Mutating a minibinder against a nematode glutathione peroxidase

The target is a glutathione peroxidase from Rhabditida, a member of an enzyme family that reduces peroxides. Its binding site consists mostly of loops, and the binder is a helical protein of 81 residues.

Target sequence: MSQSFYEFKVKDANGKDVSLGEKYKGQVVIVVNVASKCGLTPVNYTQLKEILDQYKDRGLAIAAFPCNQFADQILYIKCLEQEPDCSADIEEFVKKEYSLEPDLYAKIEVNGDGADPLWKWLRKQKSKGDSVKWNFTKFLISRRGEIINRYGPTVEPKSFIADIEKALAKPSKL

Starting binder sequence: GLSYKERAQLVIAEAKANAKGKALDAYKFEVEKIINDFMHEAHAKREAGEMSEADRKAYKADADEMYDDLDDFRKYIEKNR

The predicted pose of the binder on its target:
């Protein structure tokens, strides 16, 4: 791989292939694995909502990936059966409960041999392939599709606003 | 009594001493439940205004350790299938 975020394709909430380069070129992106019934869910979604409200017009996006590898957090039967509207039900929940509208993608695995290629790549960029440890692990992606940093589950989104602002201040080309 | 971290450590130790194969999965789920309950307690205390800065640091340190312990246990399970 030429080692860019933009070379990956993922499935959106409707099961449609999305090129991350076509979707996100020139934007700063927070990539996060998410859960609906985790003790970390309220603080993460509340703060991500505030951050998105503040920075969306300056080029910030949030790419959220449901993941069932930590405490079996996906409760919708459609996700278990890989139905196309599983992520749509999650999207409705997040919007209703937290007023947050991230770009929500299809359920993936983040660890193991079956892990999504994007998440294998993310893990290698700053942590030598170290496992995703729990829900709400975050990766910050620059306007050029390069990883800036990885933030563990206990790192609250507001704690890395300085990194977000620094990333937003840099142009997509030198 | 025992802290959440100590309980999780005991579940892992019991699993290693007494279980193998598919039986290890039940212990993994128990550790995950302990961690999730801990995080819910931390958030409840935060919402109630009952969390000092020292408390926040202690909760973060315990959570990070339990996440690492669980990750190591998952690797142990994979090696002992």
């Amino acid at each position: 791989m030429s080692q860019s975020f933009y070379e990956f394709k993922v499935k959106d909430a409707n099961g449609k292939d999305v090129s991350l380069g076509e979707k996100y070129k020139g934007q700063v992106v927070i990539v996060v694995n998410v859960a609906s019934k985790c003790g970390l869910t309220p603080v993460n979604y509340t703060q991500l909502k505030e951050i998105l409200d503040q920075y969306k017009d300056r080029g910030l996006a949030i790419a959220a990936f449901p993941c069932n590898q930590f405490a079996d957090q996906i409760l919708y039967i459609k996700c278990l059966e890989q139905e196309p509207d599983c992520s749509a039900d999650i999207e409705e929940f997040v919007k209703k409960e937290y007023s947050l509208e991230p770009d929500l993608y299809a359920k993936i695995e983040v660890n193991g041999d079956g892990a999504d290629p994007l998440w294998k790549w993310l893990r290698k960029q700053k942590s030598k392939g170290d496992s995703v440890k729990w829900n709400f692990t975050k990766f910050l992606i620059s306007r050029r599709g390069e990883i800036i940093n990885r933030y563990g589950p206990t790192v609250e989104p507001k704690s890395f606003i300085a990194d977000i602002e620094k990333a937003l201040a840099k142009p997509s080309k030198l | 009594g025992l802290s959440y971290k100590e309980r999780a450590q005991l579940v892992i130790a019991e699993a290693k001493a007494n279980a193998k194969g598919k039986a290890l999965d039940a212990y993994k789920f128990e550790v995950e439940k302990i961690i999730n309950d801990f995080m819910h307690e931390a958030h409840a205390k935060r919402e109630a205004g009952e969390m000092s800065e020292a408390d926040r640091k202690a909760y973060k340190a315990d959570a990070d350790e339990m996440y690492d312990d669980l990750d190591d246990f998952r690797k142990y399970i994979e090696k002992n299938r």

The target's site includes Lys37 to Gly39, a helical stretch bearing Leu40, Pro42 and Val43, and loops bearing Phe70, Ala71, Asp130, Ser131, Lys133, Trp134, Pro153, Thr154 and Glu156. The binder faces it with helices 2 and 3. All structures and binding effects here are model predictions, not experimental findings.

Each variant is built on and compared with the reference, meaning the best design so far. Mutations always belong to the binder.

What does E32D+H43R do to the starting design? Predicted affinity falls sharply. In helix 2, the binder's Glu32 lies against the target's Ala71 and Trp134 and hydrogen-bonds to the Ala71 backbone, while His43 only grazes the target's Gly39. Aspartate may be too short, or arginine too bulky, but the variant cannot be placed reliably enough to tell.

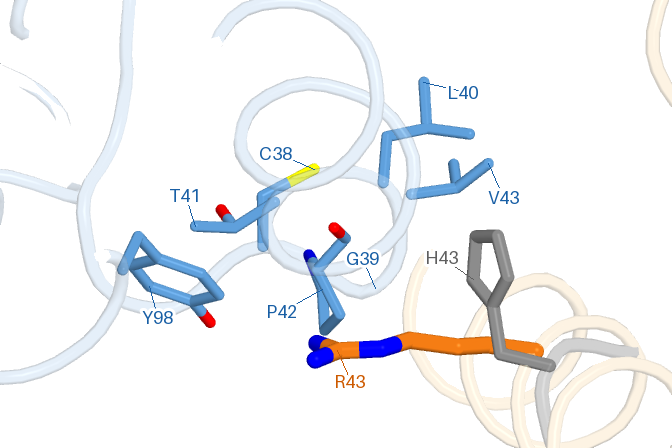
H43R, with the variant laid onto the earlier pose, near the target's Gly39, Pro42 and Val43; the old side chain is gray, the new one orange and target residues blue. Here and below, any dashes link polar atoms that lie close in one sampled model; the text goes by what most predictions agree on, which may be fewer bonds.

How does D55E fare? Predicted affinity is essentially unchanged, and the reference stays. Neither acid at this helix 3 position makes steady contact with the target, which probably explains the indifference. Elsewhere, the binder's Arg74 loses contact with the target's Phe70 at no evident cost.

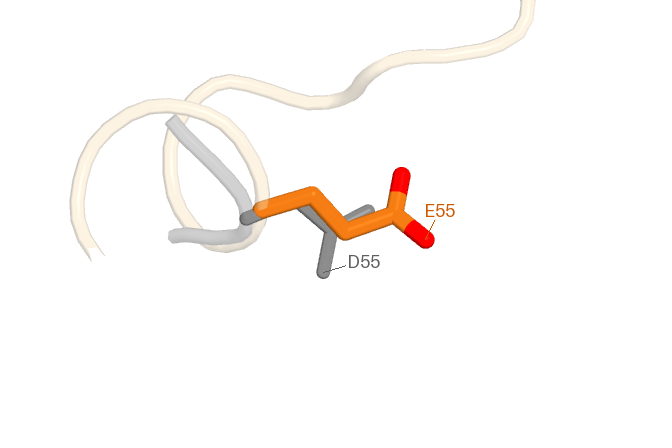
D55E, with no target residue close enough to be drawn.

What comes of E32S+K75Y? It underperforms in silico. The binder's Ser32 still touches the target's Trp134 but loses both the packing and the hydrogen bond at Ala71, plausibly for lack of reach. In helix 3, Lys75 brushes the target's Asp130 and Ser131, whereas Tyr75 finds no steady partner. Either mutation could be responsible.

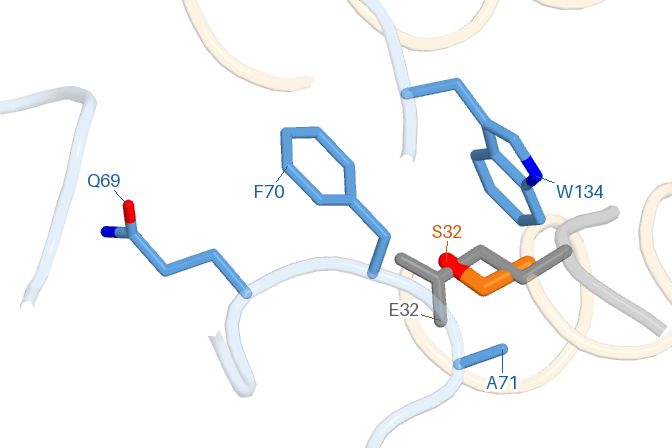
E32S beside the target's Phe70, Ala71 and Trp134.

How does K60N+R74I compare? Predicted affinity rises, and this variant becomes the reference. Both positions lie in helix 3. Asn60 stays against the target's Thr154 without the hydrogen bond that Lys60 makes, and Ile74 gives up the contact of Arg74 with the target's Phe70. These losses do not explain the gain. Shedding long, flexible, positive side chains may help, but neither mutation can be credited separately.

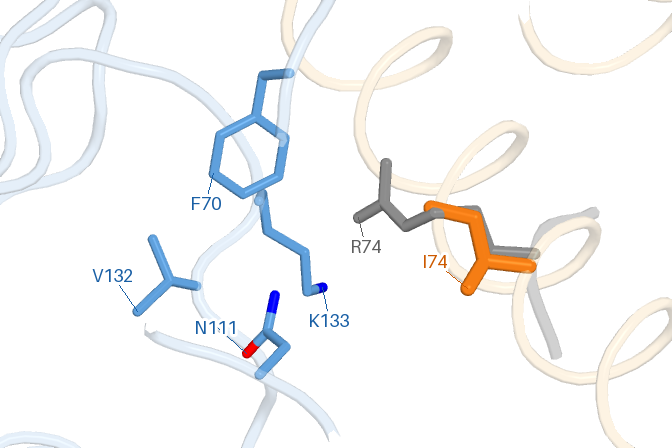
R74I with the target's Phe70, Val132 and Lys133.

What happens with I35H+K75Y? The variant underperforms badly in silico and has no dependable pose. In the reference, Ile35 of helix 2 rests on the target's Trp134, and Lys75 just reaches the target's Ser131. A polar histidine may suit the tryptophan's face less well than isoleucine does, although Tyr75, present in an earlier setback too, could share the blame.

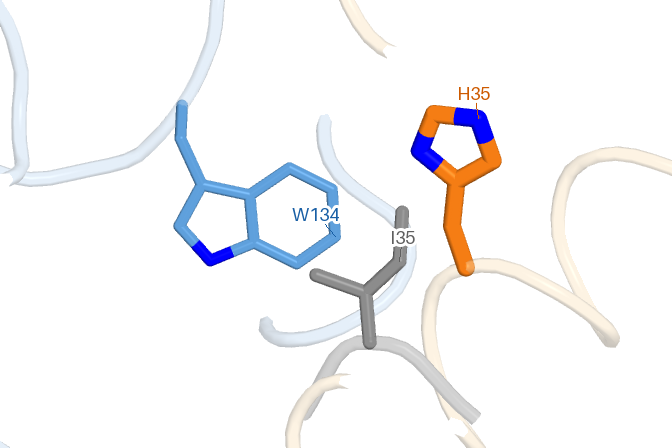
I35H next to the target's Trp134.

What is the effect of N36M+N60H? Predicted affinity drops steeply. Asn36 in helix 2 hydrogen-bonds to the backbone of the target's Gly39. Methionine lacks the amide for this and leans on the target's Ala71 instead. His60 touches the target's Thr154 as Asn60 does, so the missing bond is the more visible suspect, though it is not tested alone.

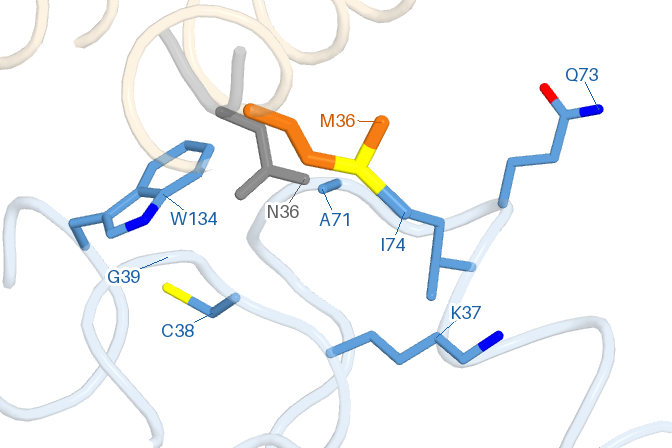
N36M among the target's Lys37, Gly39, Ala71 and Trp134.

Where does E32F+Y67R lead? It leads to a large fall in predicted affinity, with no trustworthy placement on the target. In the reference, Glu32 meets the target's Phe70, Ala71 and Trp134, and Tyr67 in helix 3 covers Trp134 and Pro153. Phenylalanine cannot keep the hydrogen bond to Ala71, and arginine would bring charge to a nonpolar patch near the target's Lys133. Both are plausible costs.

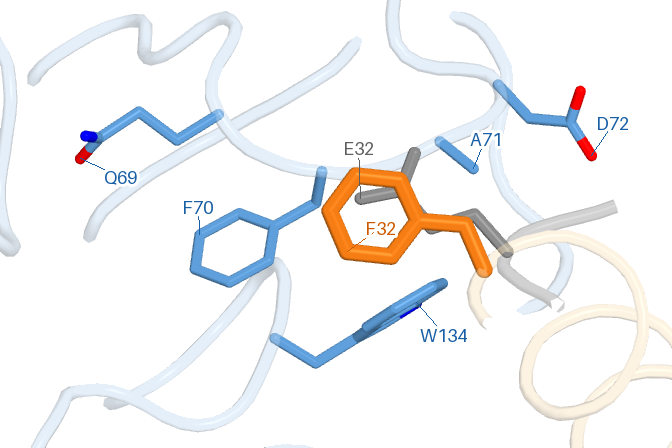
E32F near the target's Phe70, Ala71 and Trp134.

How does H43N+Y67M perform? It outperforms the reference in silico and replaces it. Asn43 keeps the contact His43 now has with the target's Pro42, and Met67 keeps those of Tyr67 with Trp134 and Pro153. The binder's Arg46 also gains contact with the target's Val43. Flexible, nonpolar methionine may fit between tryptophan and proline more easily than a rigid ring, but the pair shares the credit.

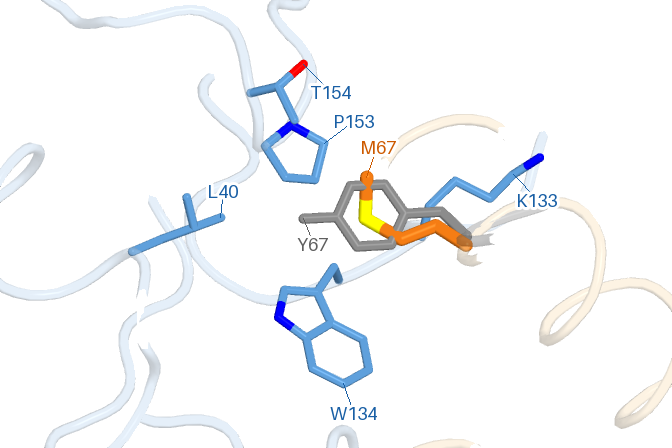
Y67M beside the target's Trp134 and Pro153.

What follows from N60K+M67Y, which restores two starting residues? Predicted affinity falls a long way. Lys60 regains its hydrogen bond to the target's Thr154, Tyr67 touches Lys133 as well as Trp134 and Pro153, and the binder's His40 reaches the target's Cys38. The added contacts do not account for the decline. The result suggests that Asn60, Met67 or both contribute to the earlier gains.

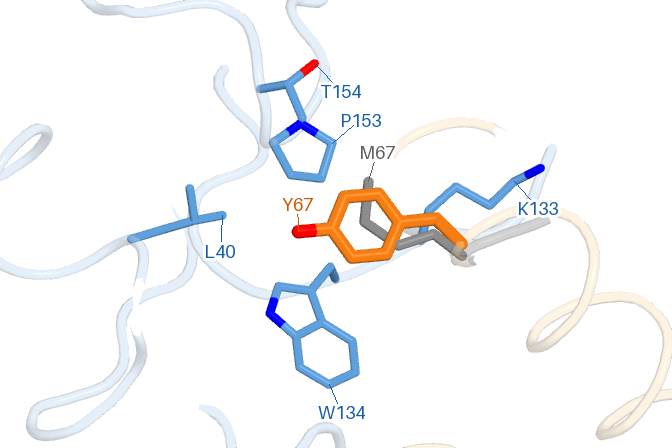
M67Y with the target's Lys133, Trp134 and Pro153.

What does N43Y+D68S bring? The variant is about level in silico and is not kept. Tyr43 sits against the target's Pro42 just as Asn43 does. In helix 3, Ser68 loses the salt bridge from Asp68 to the target's Lys133, while the binder's Met39 picks up Trp134. That bridge may be dispensable, perhaps because the binder's Asp71 also pairs with Lys133, or its loss may be offset.

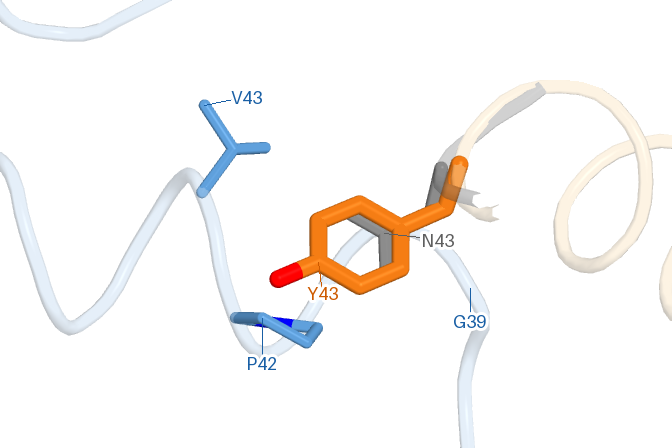
N43Y near the target's Gly39, Pro42 and Val43.

And N43Y+N60S? Predicted affinity again holds about steady, so the reference stands. Tyr43 meets the target's Pro42, and the smaller Ser60 only skims Thr154. The binder's Asn36 and Met39 gain contacts with the target's Cys38 and Trp134 respectively, while Arg46 loses Val43. Close packing at position 60 appears not to be essential.

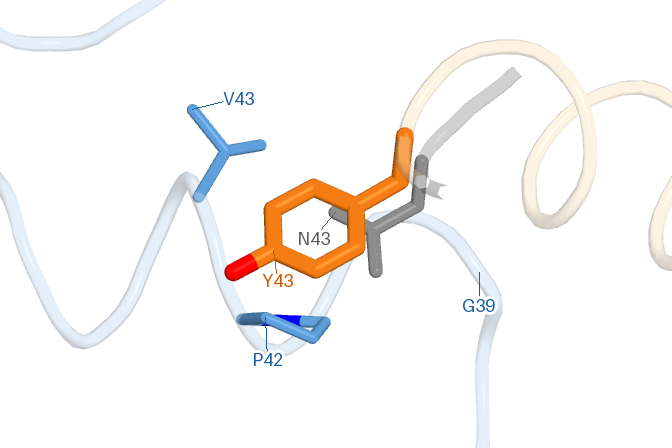
N43Y in this variant, with the target's Pro42 and Val43.

How does R46N+D71M turn out? It underperforms by a wide margin in silico. Asn46 in helix 2 loses the contact of Arg46 with the target's Val43. In helix 3, Met71 still touches the target's Lys133 but cannot reproduce Asp71's salt bridge to it or hydrogen bond to Ser131. The binder's His40 gains Cys38, but Asn36 loses its bond to the Gly39 backbone. Lost polar pairing is a likely cause, though neither mutation is isolated.

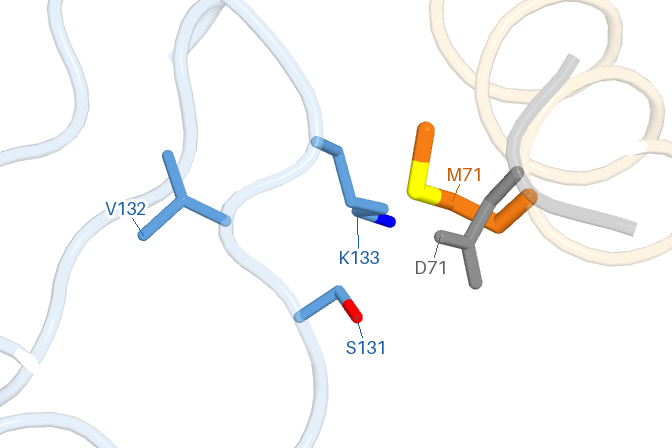
D71M beside the target's Ser131 and Lys133.

What about I35T+D71Y? Predicted affinity is much lower. Thr35 still touches the target's Trp134, with less nonpolar surface than isoleucine, and the binder's Asn36 and Met39 now touch it too. Tyr71 lies against the target's Ser131 and Lys133 without the hydrogen bond or salt bridge. Both replacements of Asp71 are consistent with a need for its carboxylate, although Thr35 may also cost something.

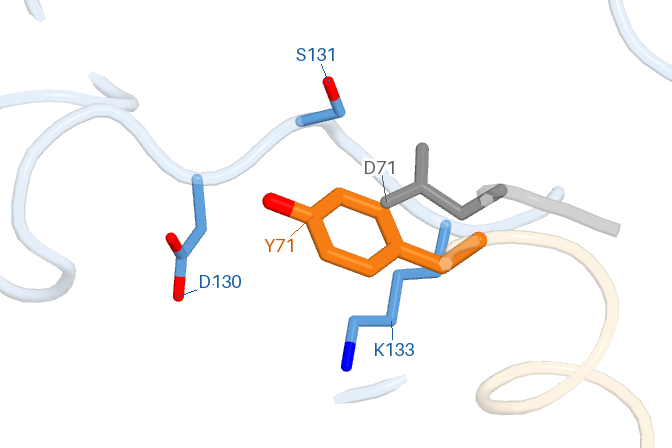
D71Y with the target's Asp130, Ser131 and Lys133.

How does N43Q+A63L compare with the reference? The two are roughly tied in silico, and neither mutation is kept. Gln43 preserves the contact with the target's Pro42. In helix 3, Leu63 settles against the target's Thr154, which Ala63 hardly reaches. The binder's Met39 gains Trp134 and Arg46 loses Val43. Extra bulk beside Thr154 seems to bring no net benefit.

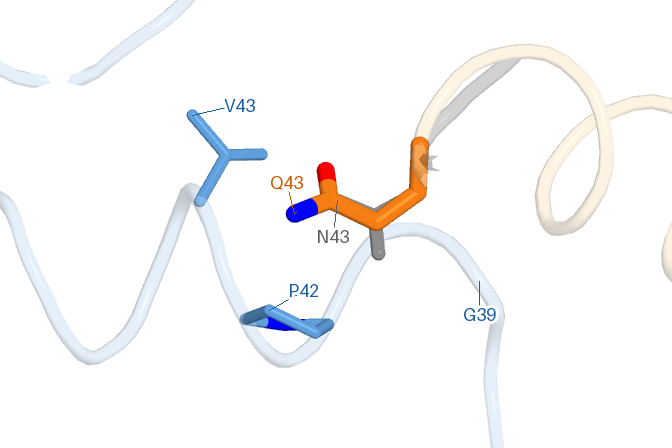
N43Q near the target's Pro42 and Val43.

What does M39L do? Predicted affinity rises, making this the new reference. In helix 2, Leu39 retains the contacts of Met39 with the target's Gly39 and Leu40 and adds Trp134. As the only mutation, it earns the credit. Met39 also reaches Trp134 in several variants that show no gain, so the advantage probably lies in how the branched, less flexible leucine fills this nonpolar space.

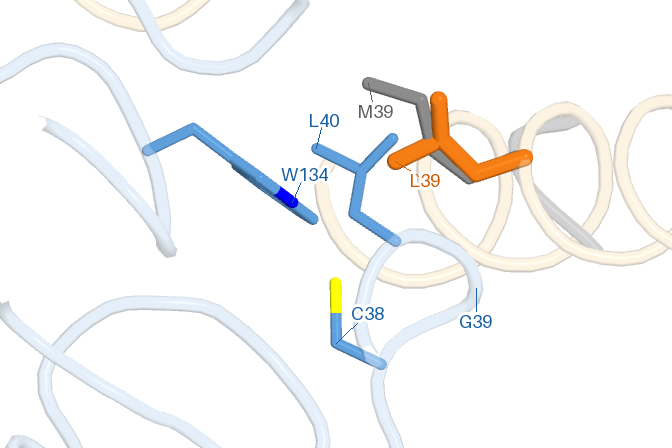
M39L among the target's Gly39, Leu40 and Trp134.

What is the result of H40D+R46K? The variant underperforms in silico. His40 in helix 2 hydrogen-bonds to the backbone of the target's Lys37 and rests on Gly39, whereas Asp40 merely grazes Gly39. Aspartate ordinarily cannot donate a hydrogen bond, which may matter here. Lys46 keeps Arg46's salt bridge to the target's Glu156 but loses Val43. The binder's Asn36 also loses its bond to the Lys37 backbone and Asn43 leaves Pro42, suggesting that the pair loosens this part of helix 2.

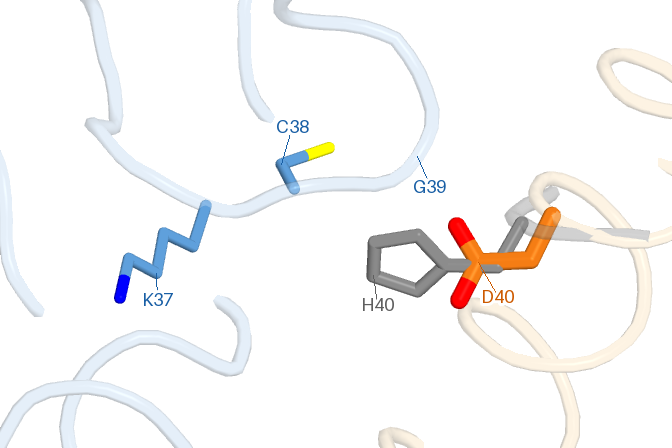
H40D beside the target's Lys37, Cys38 and Gly39.

How does I35W+M67F fare? Predicted affinity declines severely. Trp35 touches the target's Trp134 and extends to Thr154, while Phe67 keeps Pro153 but trades Trp134 for Lys133 and Thr154. The binder's His40 and Ile74 gain the target's Cys38 and Lys133 respectively, and Lys75 forms a salt bridge with Asp130. However, Glu32 leaves the target's Ala71, and Asn36 loses its bonds to the Lys37 and Gly39 backbone. The large rings seem to push the binder into a less favorable position.

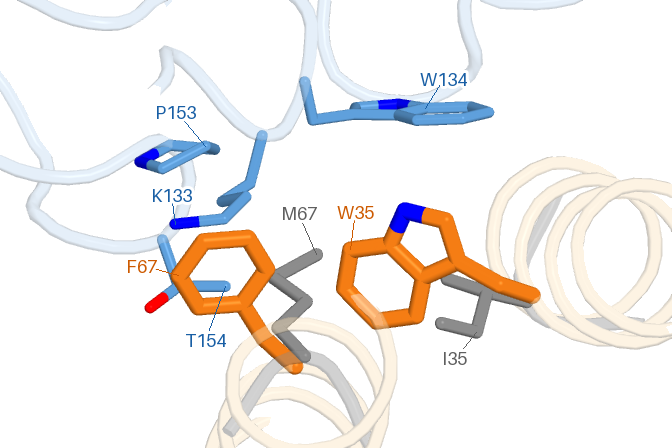
M67F and I35W, with the old binder laid onto the new pose, near the target's Lys133, Trp134, Pro153 and Thr154.

What happens with D64T+M67K? It falls far behind in silico, and its position on the target is uncertain. In the reference, Asp64 of helix 3 touches and hydrogen-bonds to the target's Thr154, and Met67 lies on Trp134 and Pro153. Threonine may not preserve that bond, and lysine, like arginine earlier, would put positive charge on a nonpolar surface. Their effects cannot be separated.

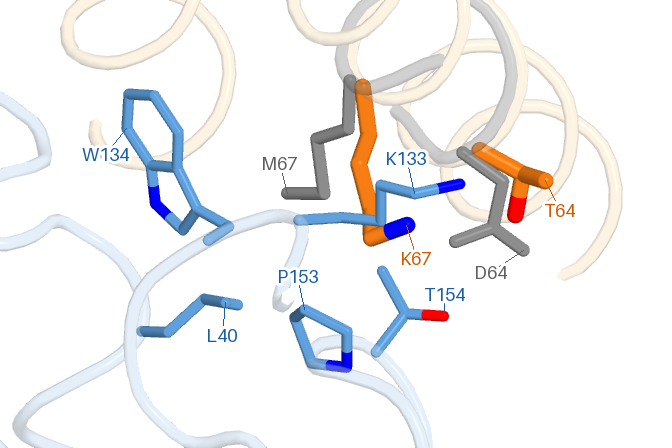
M67K and D64T, with the variant laid onto the earlier pose, near the target's Trp134, Pro153 and Thr154.

The best design overall carries M39L+H43N+K60N+Y67M+R74I. It far outperforms the starting design in silico, and its interface is predicted with confidence.

Final binder sequence: GLSYKERAQLVIAEAKANAKGKALDAYKFEVEKIINDFLHEANAKREAGEMSEADRKAYNADADEMMDDLDDFIKYIEKNR

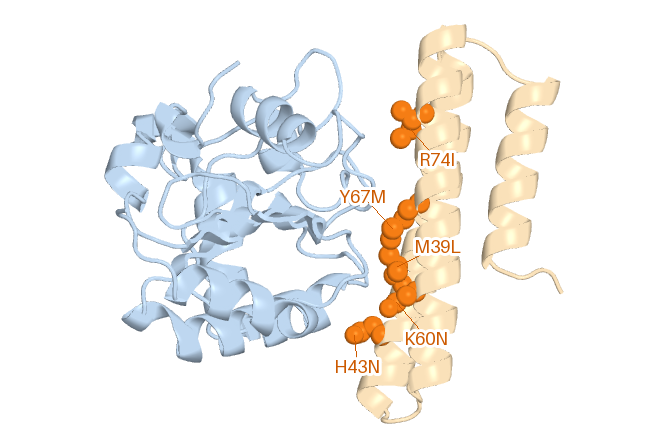
The whole final complex, with the target pale blue, the binder pale orange and side chains that differ from the start as orange spheres.

So what does this target want from a binder? The predictions favor moderately sized nonpolar side chains around the target's Trp134, supplied by the binder's Ile35, Leu39, Met67 and Leu70. Leu39 has the most direct support, since most other evidence comes from paired mutations.

Around that core, the predictions favor polar side chains with the right reach. The binder's Glu32 lies along the target's Phe70, Ala71 and Trp134, Asn36 bonds to the backbone of Lys37 and Gly39, and His40 bonds to that of Lys37. Arg46 spans the target's Val43 and Glu156, Asp64 bonds to Thr154, and Asp71 engages Ser131 and Lys133 despite the nearby negative charge of Asp130. Binder position 43 accepts asparagine, glutamine or tyrosine, position 60 does well with asparagine or serine, and positions 55, 63 and 68 appear tolerant.

The models disfavor variants with positive charge at binder position 67, large rings together at 35 and 67, polar residues at 35, or replacements for Glu32, Asn36 or Asp71. Extra contacts alone are a poor guide to predicted affinity, especially when they come at the expense of hydrogen bonds to the target's backbone.